Researcher: The binder covers a patch of helices and loops on a DUF2695 domain-containing protein from Geodermatophilus, where hydrophobic side chains lie beside glutamates.

The target sequence is MAPTGDVAPGCEAALLPLDRSQLDALREHVEALLAAGGCDQTHRATDAWAADHGIAPDRLHQGLEEYGGFCDCEVVMNVDPALVFEPGGQTAGGPSSR

The starting minibinder, 82 residues long, is SKKYLRFEIMLSLNNKLKKATGIAELEDDKPVSVIISPEGEEPFEVTKDIEVGPIELRGKTKYRITFTTKDGRFPITAELIN

Here is the predicted structure of the unmutated complex.
Amino acid sequence: MAPTGDVAPGCEAALLPLDRSQLDALREHVEALLAAGGCDQTHRATDAWAADHGIAPDRLHQGLEEYGGFCDCEVVMNVDPALVFEPGGQTAGGPSSR
Amino acid sequence: SKKYLRFEIMLSLNNKLKKATGIAELEDDKPVSVIISPEGEEPFEVTKDIEVGPIELRGKTKYRITFTTKDGRFPITAELIN
């Protein structure tokens, strides 16, 4: 395991094949498509984003579902980047390091 | 014993997407009622076709709840409120 990978920007989460910027982008994409066409209780918008970014949808679904993201609506409502990328609160150098 | 579940969903009401908060009441682990409170709309209640069961997510117990409205069937992940 890499000594510095778990605190650097751009590190993938333990349960998602995404880094923080990618999860932010996914959630923004899904929100836009929900506003345009609603949720059909699937990962339709999520899968479109994943295809555009070369991310395997099965692995992405497994991770999103661990956070309660079983459909596009739940990805937006339940899959919180702060929770995904800061398990146990955060590294010692979080916001309090200033 | 009484338990309350809280969830958030997006509903397609009258062809408009609405964010809504839901509260489900359980007595002895059986669903009694579900109140849906869409933003900017009057709350409504679903008391029929409600199914609920536990699910493990990241080692924590959550609940999957399913209910039916005139607009469709809604499975969703809910939290137990202490």

Modeller: The binder's strands and a loop lie across target Leu34, Glu66, Phe70, Glu74 and Met77. All structures and outcomes here are computed, not measured, and real binding may differ. Each design is built on and compared with the template, the best so far.

Researcher: E8W, R73H and T77Y: good idea or bad idea for binding?

Modeller: Bad idea; predicted binding drops sharply. In the template, binder Glu8 rests against target Met77, binder Arg73 grazes target Gln41, and binder Thr77 hydrogen-bonds to target Glu74. The variant cannot be placed reliably. Bulky rings may crowd the interface, but no single swap can be blamed.

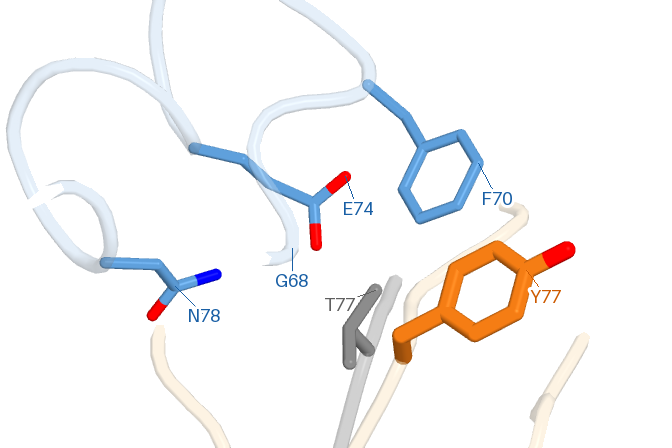
T77Y overlaid on the template's pose, with the old side chain gray, the new one orange, and target Gly68, Phe70, Glu74 and Asn78 blue. The close-ups each come from a single predicted structure, whose polar contacts are dashed; a bond that most other predictions lack is treated as absent in the text.

Researcher: My colleague thinks E8N with R73T binds more poorly than the template. Is that true?

Modeller: No, it is predicted to bind much more strongly, and becomes the template. Binder Asn8 still lies against target Met77, and binder Thr73 still only grazes target Gln41, so the contacts don't explain the gain. Removing a charge beside methionine might help, though either swap could be responsible.

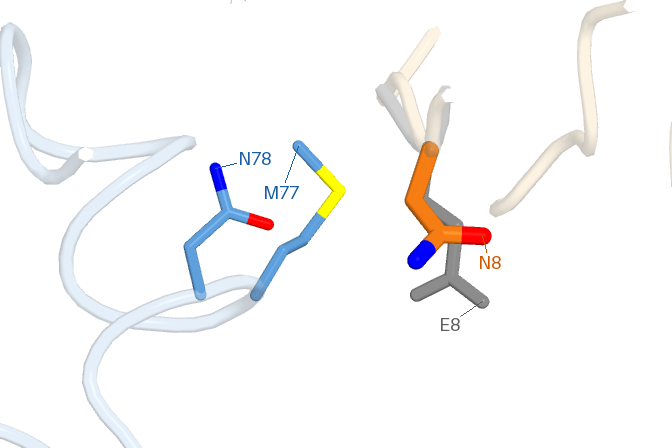
E8N beside target Met77 and Asn78.

Researcher: Would I55L and K60I strengthen the grip?

Modeller: No, the modelled grip weakens greatly. Binder Leu55 meets target Phe70 as isoleucine did, and binder position 60 has no lasting contact either way. The contacts leave this unexplained, although leucine generally suits a strand less well than isoleucine.

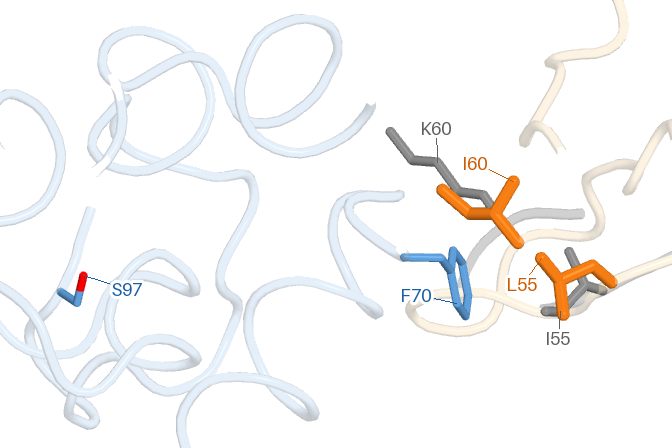
I55L and K60I with target Phe70 and Ser97.

Researcher: What happens if we go with I9L, E56D and R64K?

Modeller: Predicted binding gets much weaker. Binder Arg64 lies against target Phe70 and forms a salt bridge with target Glu74; lysine keeps only the Phe70 contact. Arginine's broad, flat tip may be better at reaching both. Binder Asp56 also loses a faint contact with target Glu66, while binder position 9 still skims target Met77.

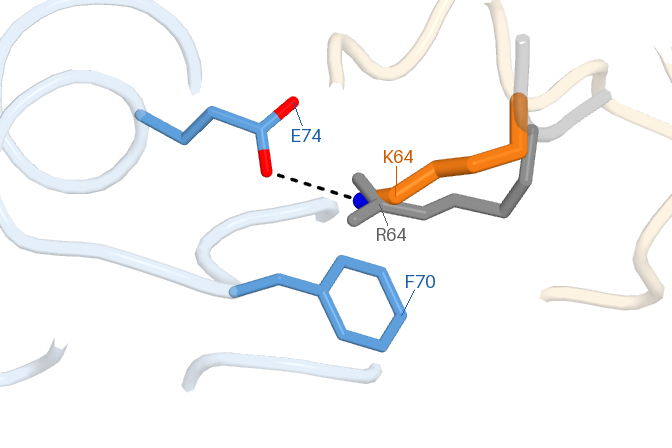
R64K beside target Phe70 and Glu74.

Researcher: I9M with M10A would impair recognition of the target. True?

Modeller: True, recognition is expected to suffer badly. Binder Ile9 is peripheral, but its strand neighbour Met10 nestles against target Cys73, Val76 and Met77. Alanine probably leaves that hydrophobic patch uncovered, though the variant's placement is uncertain.

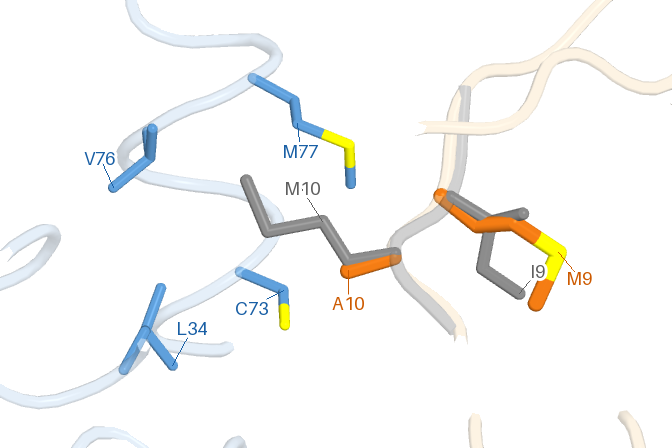
M10A and I9M overlaid on the template's pose, near target Leu34, Cys73, Val76 and Met77.

Researcher: Tell me whether L17S, R64M and T77S affect binding.

Modeller: They seem to: computed binding weakens greatly, with no dependable bound arrangement. Serine offers little to replace binder Leu17 against target Leu34, and methionine cannot form the salt bridge to target Glu74. Binder Ser77 keeps a hydroxyl but lacks threonine's strand-favoring branch. Any of these could contribute.

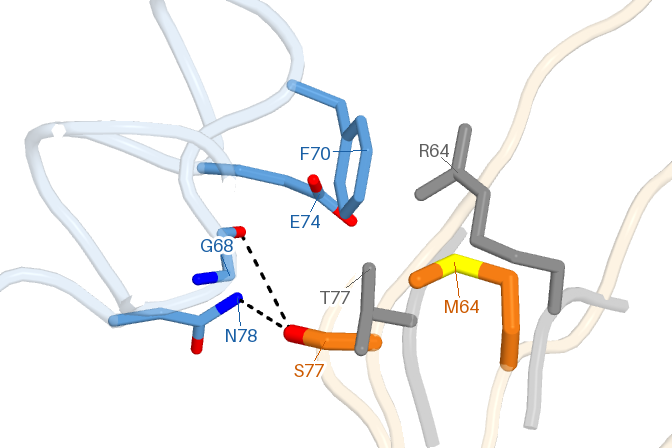
T77S and R64M near target Gly68, Phe70, Glu74 and Asn78.

Researcher: I76N plus T77Y: good idea or bad?

Modeller: Bad; predicted affinity falls steeply. Binder Ile76 and Thr77 both meet target Glu74 in the template, the threonine through backbone and side-chain hydrogen bonds. The new contacts are unclear, but tyrosine may be too large to let that strand approach.

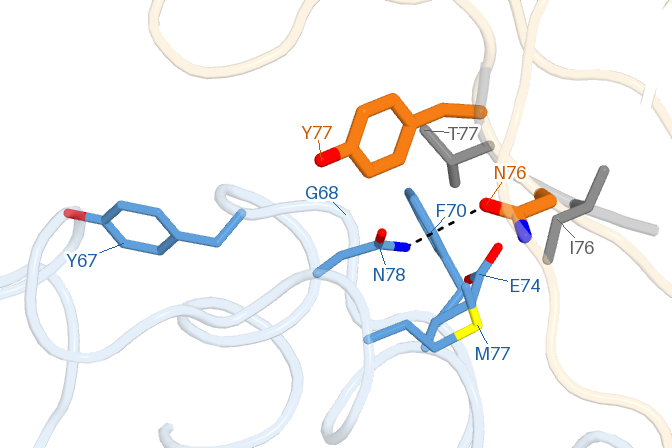
T77Y and I76N near target Phe70, Glu74, Met77 and Asn78.

Researcher: My colleague expects poorer binding from L57K, R64F and P75H. Do you agree?

Modeller: Yes, far poorer in the prediction, which settles on no clear placement. In the template, binder Leu57 lies against target Glu66 and Phe70, and binder Pro75 skims target Gln41. Adding charge beside that phenylalanine while giving up binder Arg64's salt bridge plausibly hurts.

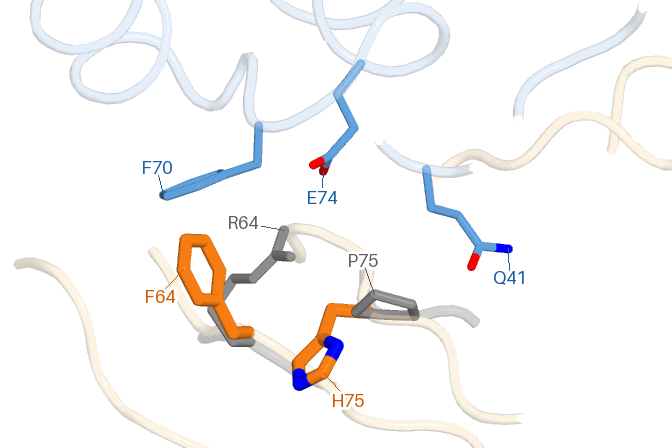
R64F and P75H overlaid on the template's pose, near target Gln41, Phe70 and Glu74.

Researcher: Would I9M, M10P and P38V tighten the binder's hold?

Modeller: No, the modelled hold is far weaker and its geometry uncertain. Binder Ile9 and Pro38 have little or no target contact. Proline at binder position 10 removes the long side chain covering target Cys73, Val76 and Met77 and, lacking a backbone NH, may disrupt the strand.

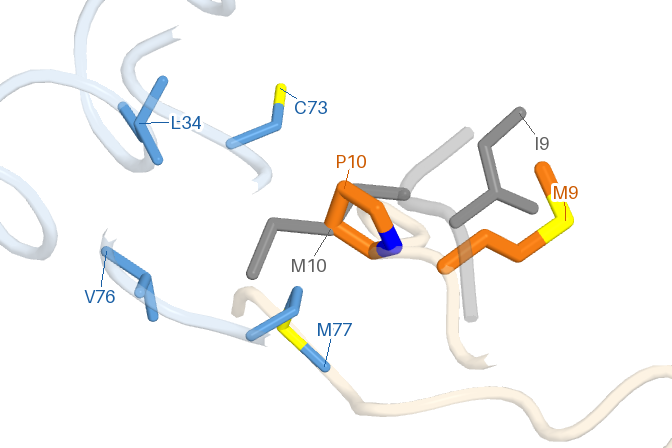
M10P and I9M near target Leu34, Cys73, Val76 and Met77.

Researcher: What happens with N8I and L17Y?

Modeller: Predicted binding gets weaker. Binder Ile8 stays against target Met77. Binder Tyr17 leaves target Leu34 for Gly37 and Gly38, hydrogen-bonding to the Gly37 backbone, and binder Met10 loses target Val76. The new bond may not repay the lost hydrophobic contact.

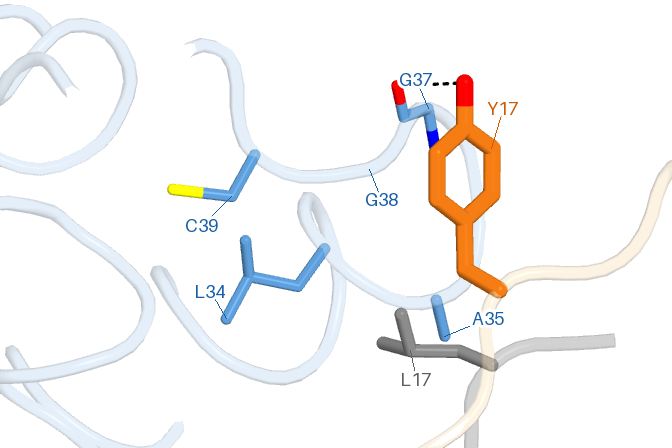
L17Y near target Leu34, Ala35, Gly37 and Gly38.

Researcher: N8L, M10L and I76A would impair recognition. True?

Modeller: Not true; recognition is predicted to improve, and this becomes the template. Binder Leu8 meets target Met77, and binder Leu10 keeps target Cys73 and Met77 but not Val76. Binder Ala76 only brushes target Glu74, while binder Leu17 gains target Ala35. The leucines may seat the sheet better on this hydrophobic patch, but the credit belongs to the combination.

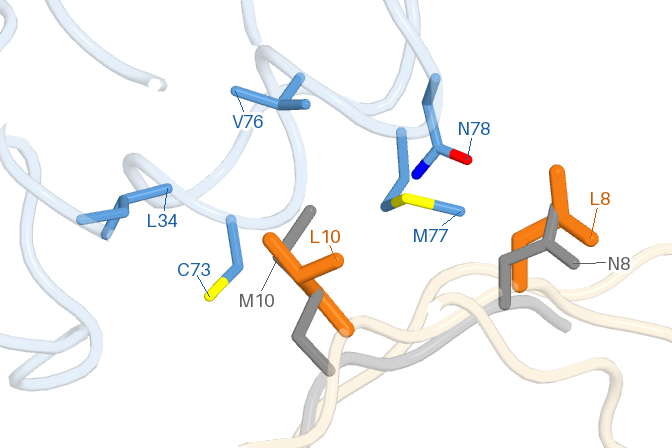
M10L and N8L near target Cys73, Val76, Met77 and Asn78.

Researcher: Tell me whether K19I, R64Y and T77R make a difference.

Modeller: They seem to: expected binding weakens sharply, and no trustworthy complex emerges. In the template, binder Lys19 lies along target Met77, while binder Arg64 and Thr77 hold target Glu74, with the threonine also against target Gly68. An arginine at binder position 77 apparently cannot make up for losing these side chains, perhaps for lack of room.

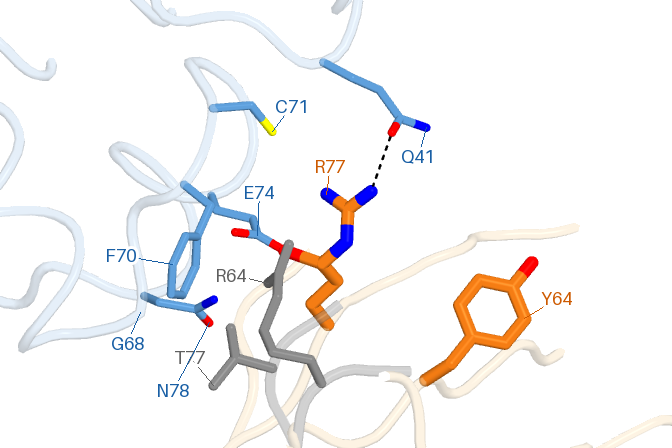
T77R and R64Y near target Gly68, Phe70 and Glu74.

Researcher: L8H, L17S and R58L: a good idea?

Modeller: A bad one; predicted binding drops a long way. Binder Arg58, in a loop, reaches target Leu15, Glu66 and Tyr67. Leucine keeps the hydrogen bond from its own backbone, but loses Leu15 and the side-chain bond to Glu66's backbone. Binder Ser17 trades hydrophobic contact for a hydrogen bond to target Leu34's backbone, while binder His8 still meets target Met77. The losses at 17 and 58 may both matter.

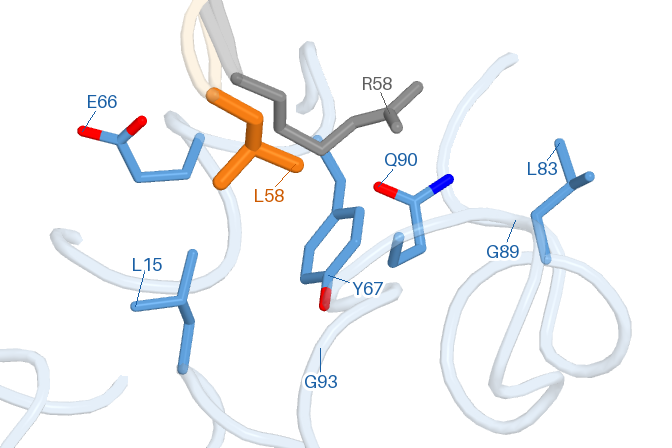
R58L near target Leu15, Glu66 and Tyr67.

Researcher: Does L10I with R64S bind more poorly, as my colleague suspects?

Modeller: Yes, much more poorly by the prediction, with the binder's position unresolved. Serine is short and uncharged, so it cannot replace binder Arg64's salt bridge to target Glu74. Binder Ile10 branches closer to the backbone than leucine and may also fit target Cys73 and Met77 less well.

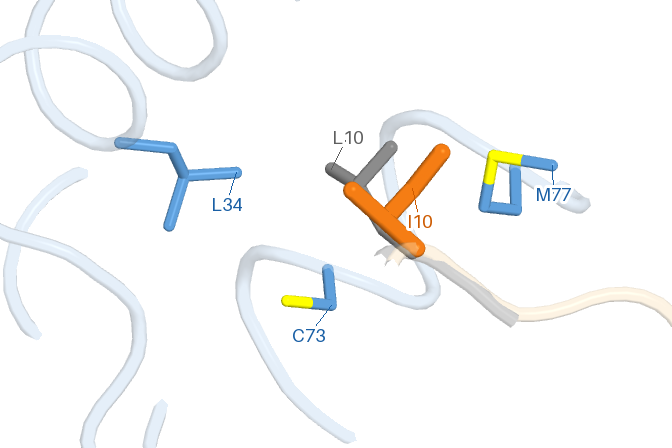
L10I overlaid on the template's pose, near target Leu34, Cys73 and Met77.

Researcher: Would L17V and G59E strengthen the grip?

Modeller: No, the computed grip is far weaker, and the new contacts are uncertain. Valine may be too short to reach target Leu34 and Ala35 as binder Leu17 does. Binder Gly59 hardly meets target Gly93, but its loop may need glycine's flexibility.

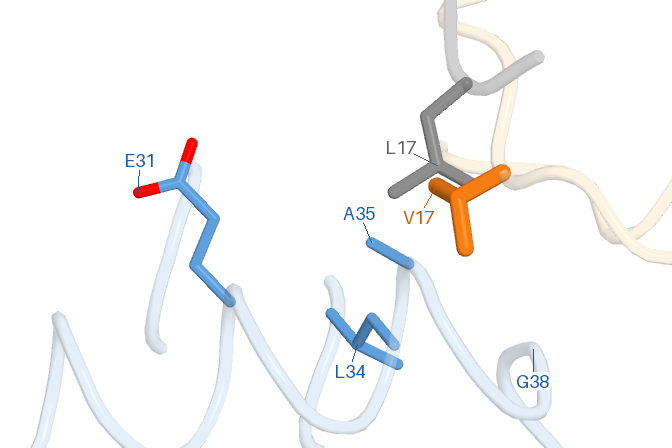
L17V near target Glu31, Leu34, Ala35 and Gly38.

Researcher: What happens if we go with L17Y and A76F?

Modeller: Predicted binding gets much weaker. Binder Tyr17 keeps target Leu34 and Ala35 and adds contact and a hydrogen bond with target Glu31. Binder Phe76, like alanine, only brushes target Glu74. The contacts don't explain the drop, though the larger rings might strain the fit.

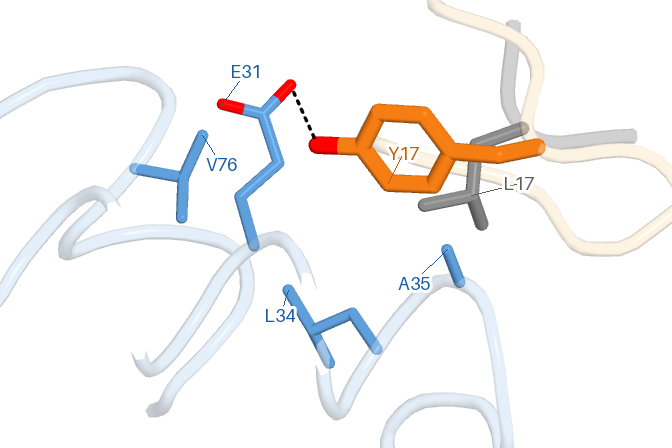
L17Y near target Glu31, Leu34, Ala35 and Val76.

Researcher: R64K with A76V would impair recognition. True?

Modeller: True, modelled recognition is severely impaired, with no reliable placement. Binder Ala76 has little contact to lose. Lysine at binder position 64 keeps the charge, but it misses the salt bridge to target Glu74 in the earlier R64K design and may do so here too.

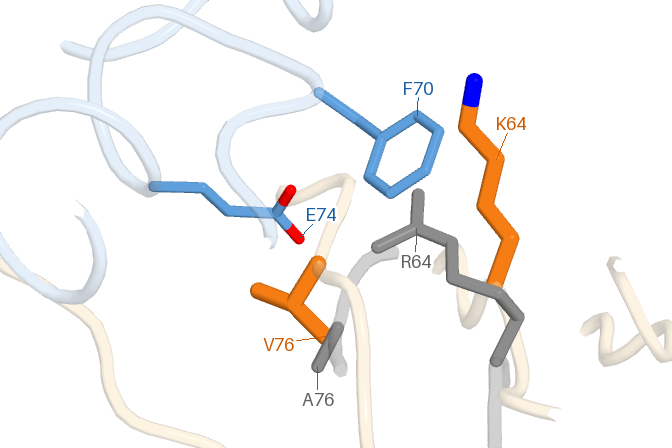
R64K and A76V near target Phe70 and Glu74.

Researcher: Tell me whether I9L, R58P and P75K affect binding.

Modeller: They seem to: expected binding weakens greatly, and the arrangement is unclear. Proline cannot supply binder Arg58's side-chain hydrogen bond to target Glu66 and may reshape the loop. The design also gives up binder Pro75, which rests on target Gln41, while binder Ile9 only skims target Met77.

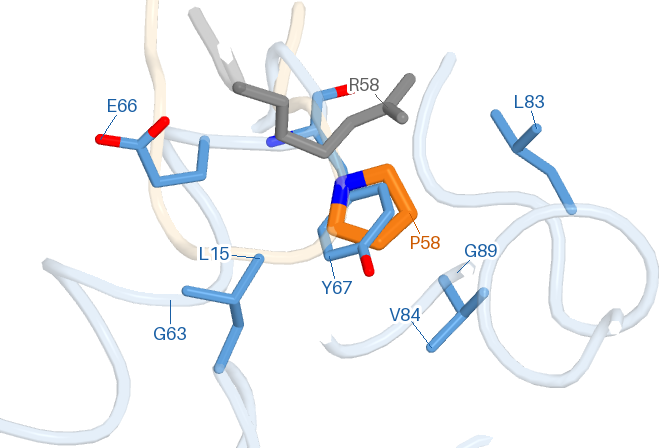
R58P overlaid on the template's pose, near target Leu15, Glu66 and Tyr67.

Researcher: Which design ranks highest overall?

Modeller: The one carrying E8L, M10L, R73T and I76A relative to the start. It is predicted to bind far better than the starting design, with a confidently modelled interface in which binder Thr73's backbone hydrogen-bonds to target Gln41.

Its sequence is SKKYLRFLILLSLNNKLKKATGIAELEDDKPVSVIISPEGEEPFEVTKDIEVGPIELRGKTKYRITFTTKDGTFPATAELIN

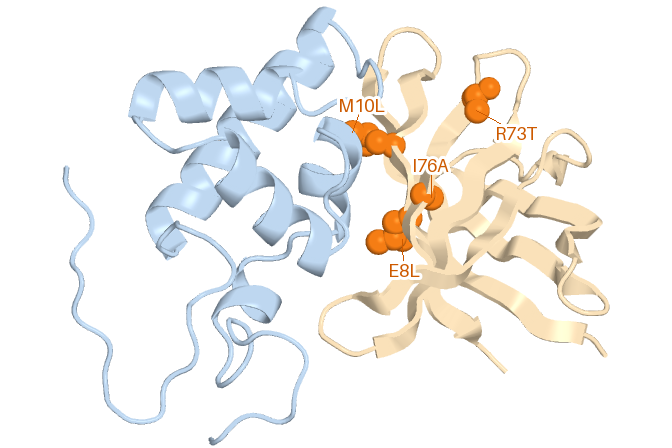
The whole final complex, with the target pale blue, the binder pale orange, and side chains that differ from the start as orange spheres.

Researcher: So what does this target want from a binder?

Modeller: The predictions favor medium-sized aliphatic side chains over its hydrophobic patches: binder Leu8 and Leu10 around target Met77, beside binder Lys19; binder Leu17 on target Leu34 and Ala35; and binder Ile55 and Leu57 on target Phe70. They also favor specific polar partners for the glutamates, with binder Arg64 and Thr77 holding target Glu74 and binder Arg58 holding target Glu66. Alanine is enough at binder position 76.

On the binder, they disfavor replacing either arginine, even with lysine at 64, along with bulky residues at 77, small or aromatic ones at 17, and proline at 10 or 58. Every design combines swaps, so these preferences for single positions remain inferences.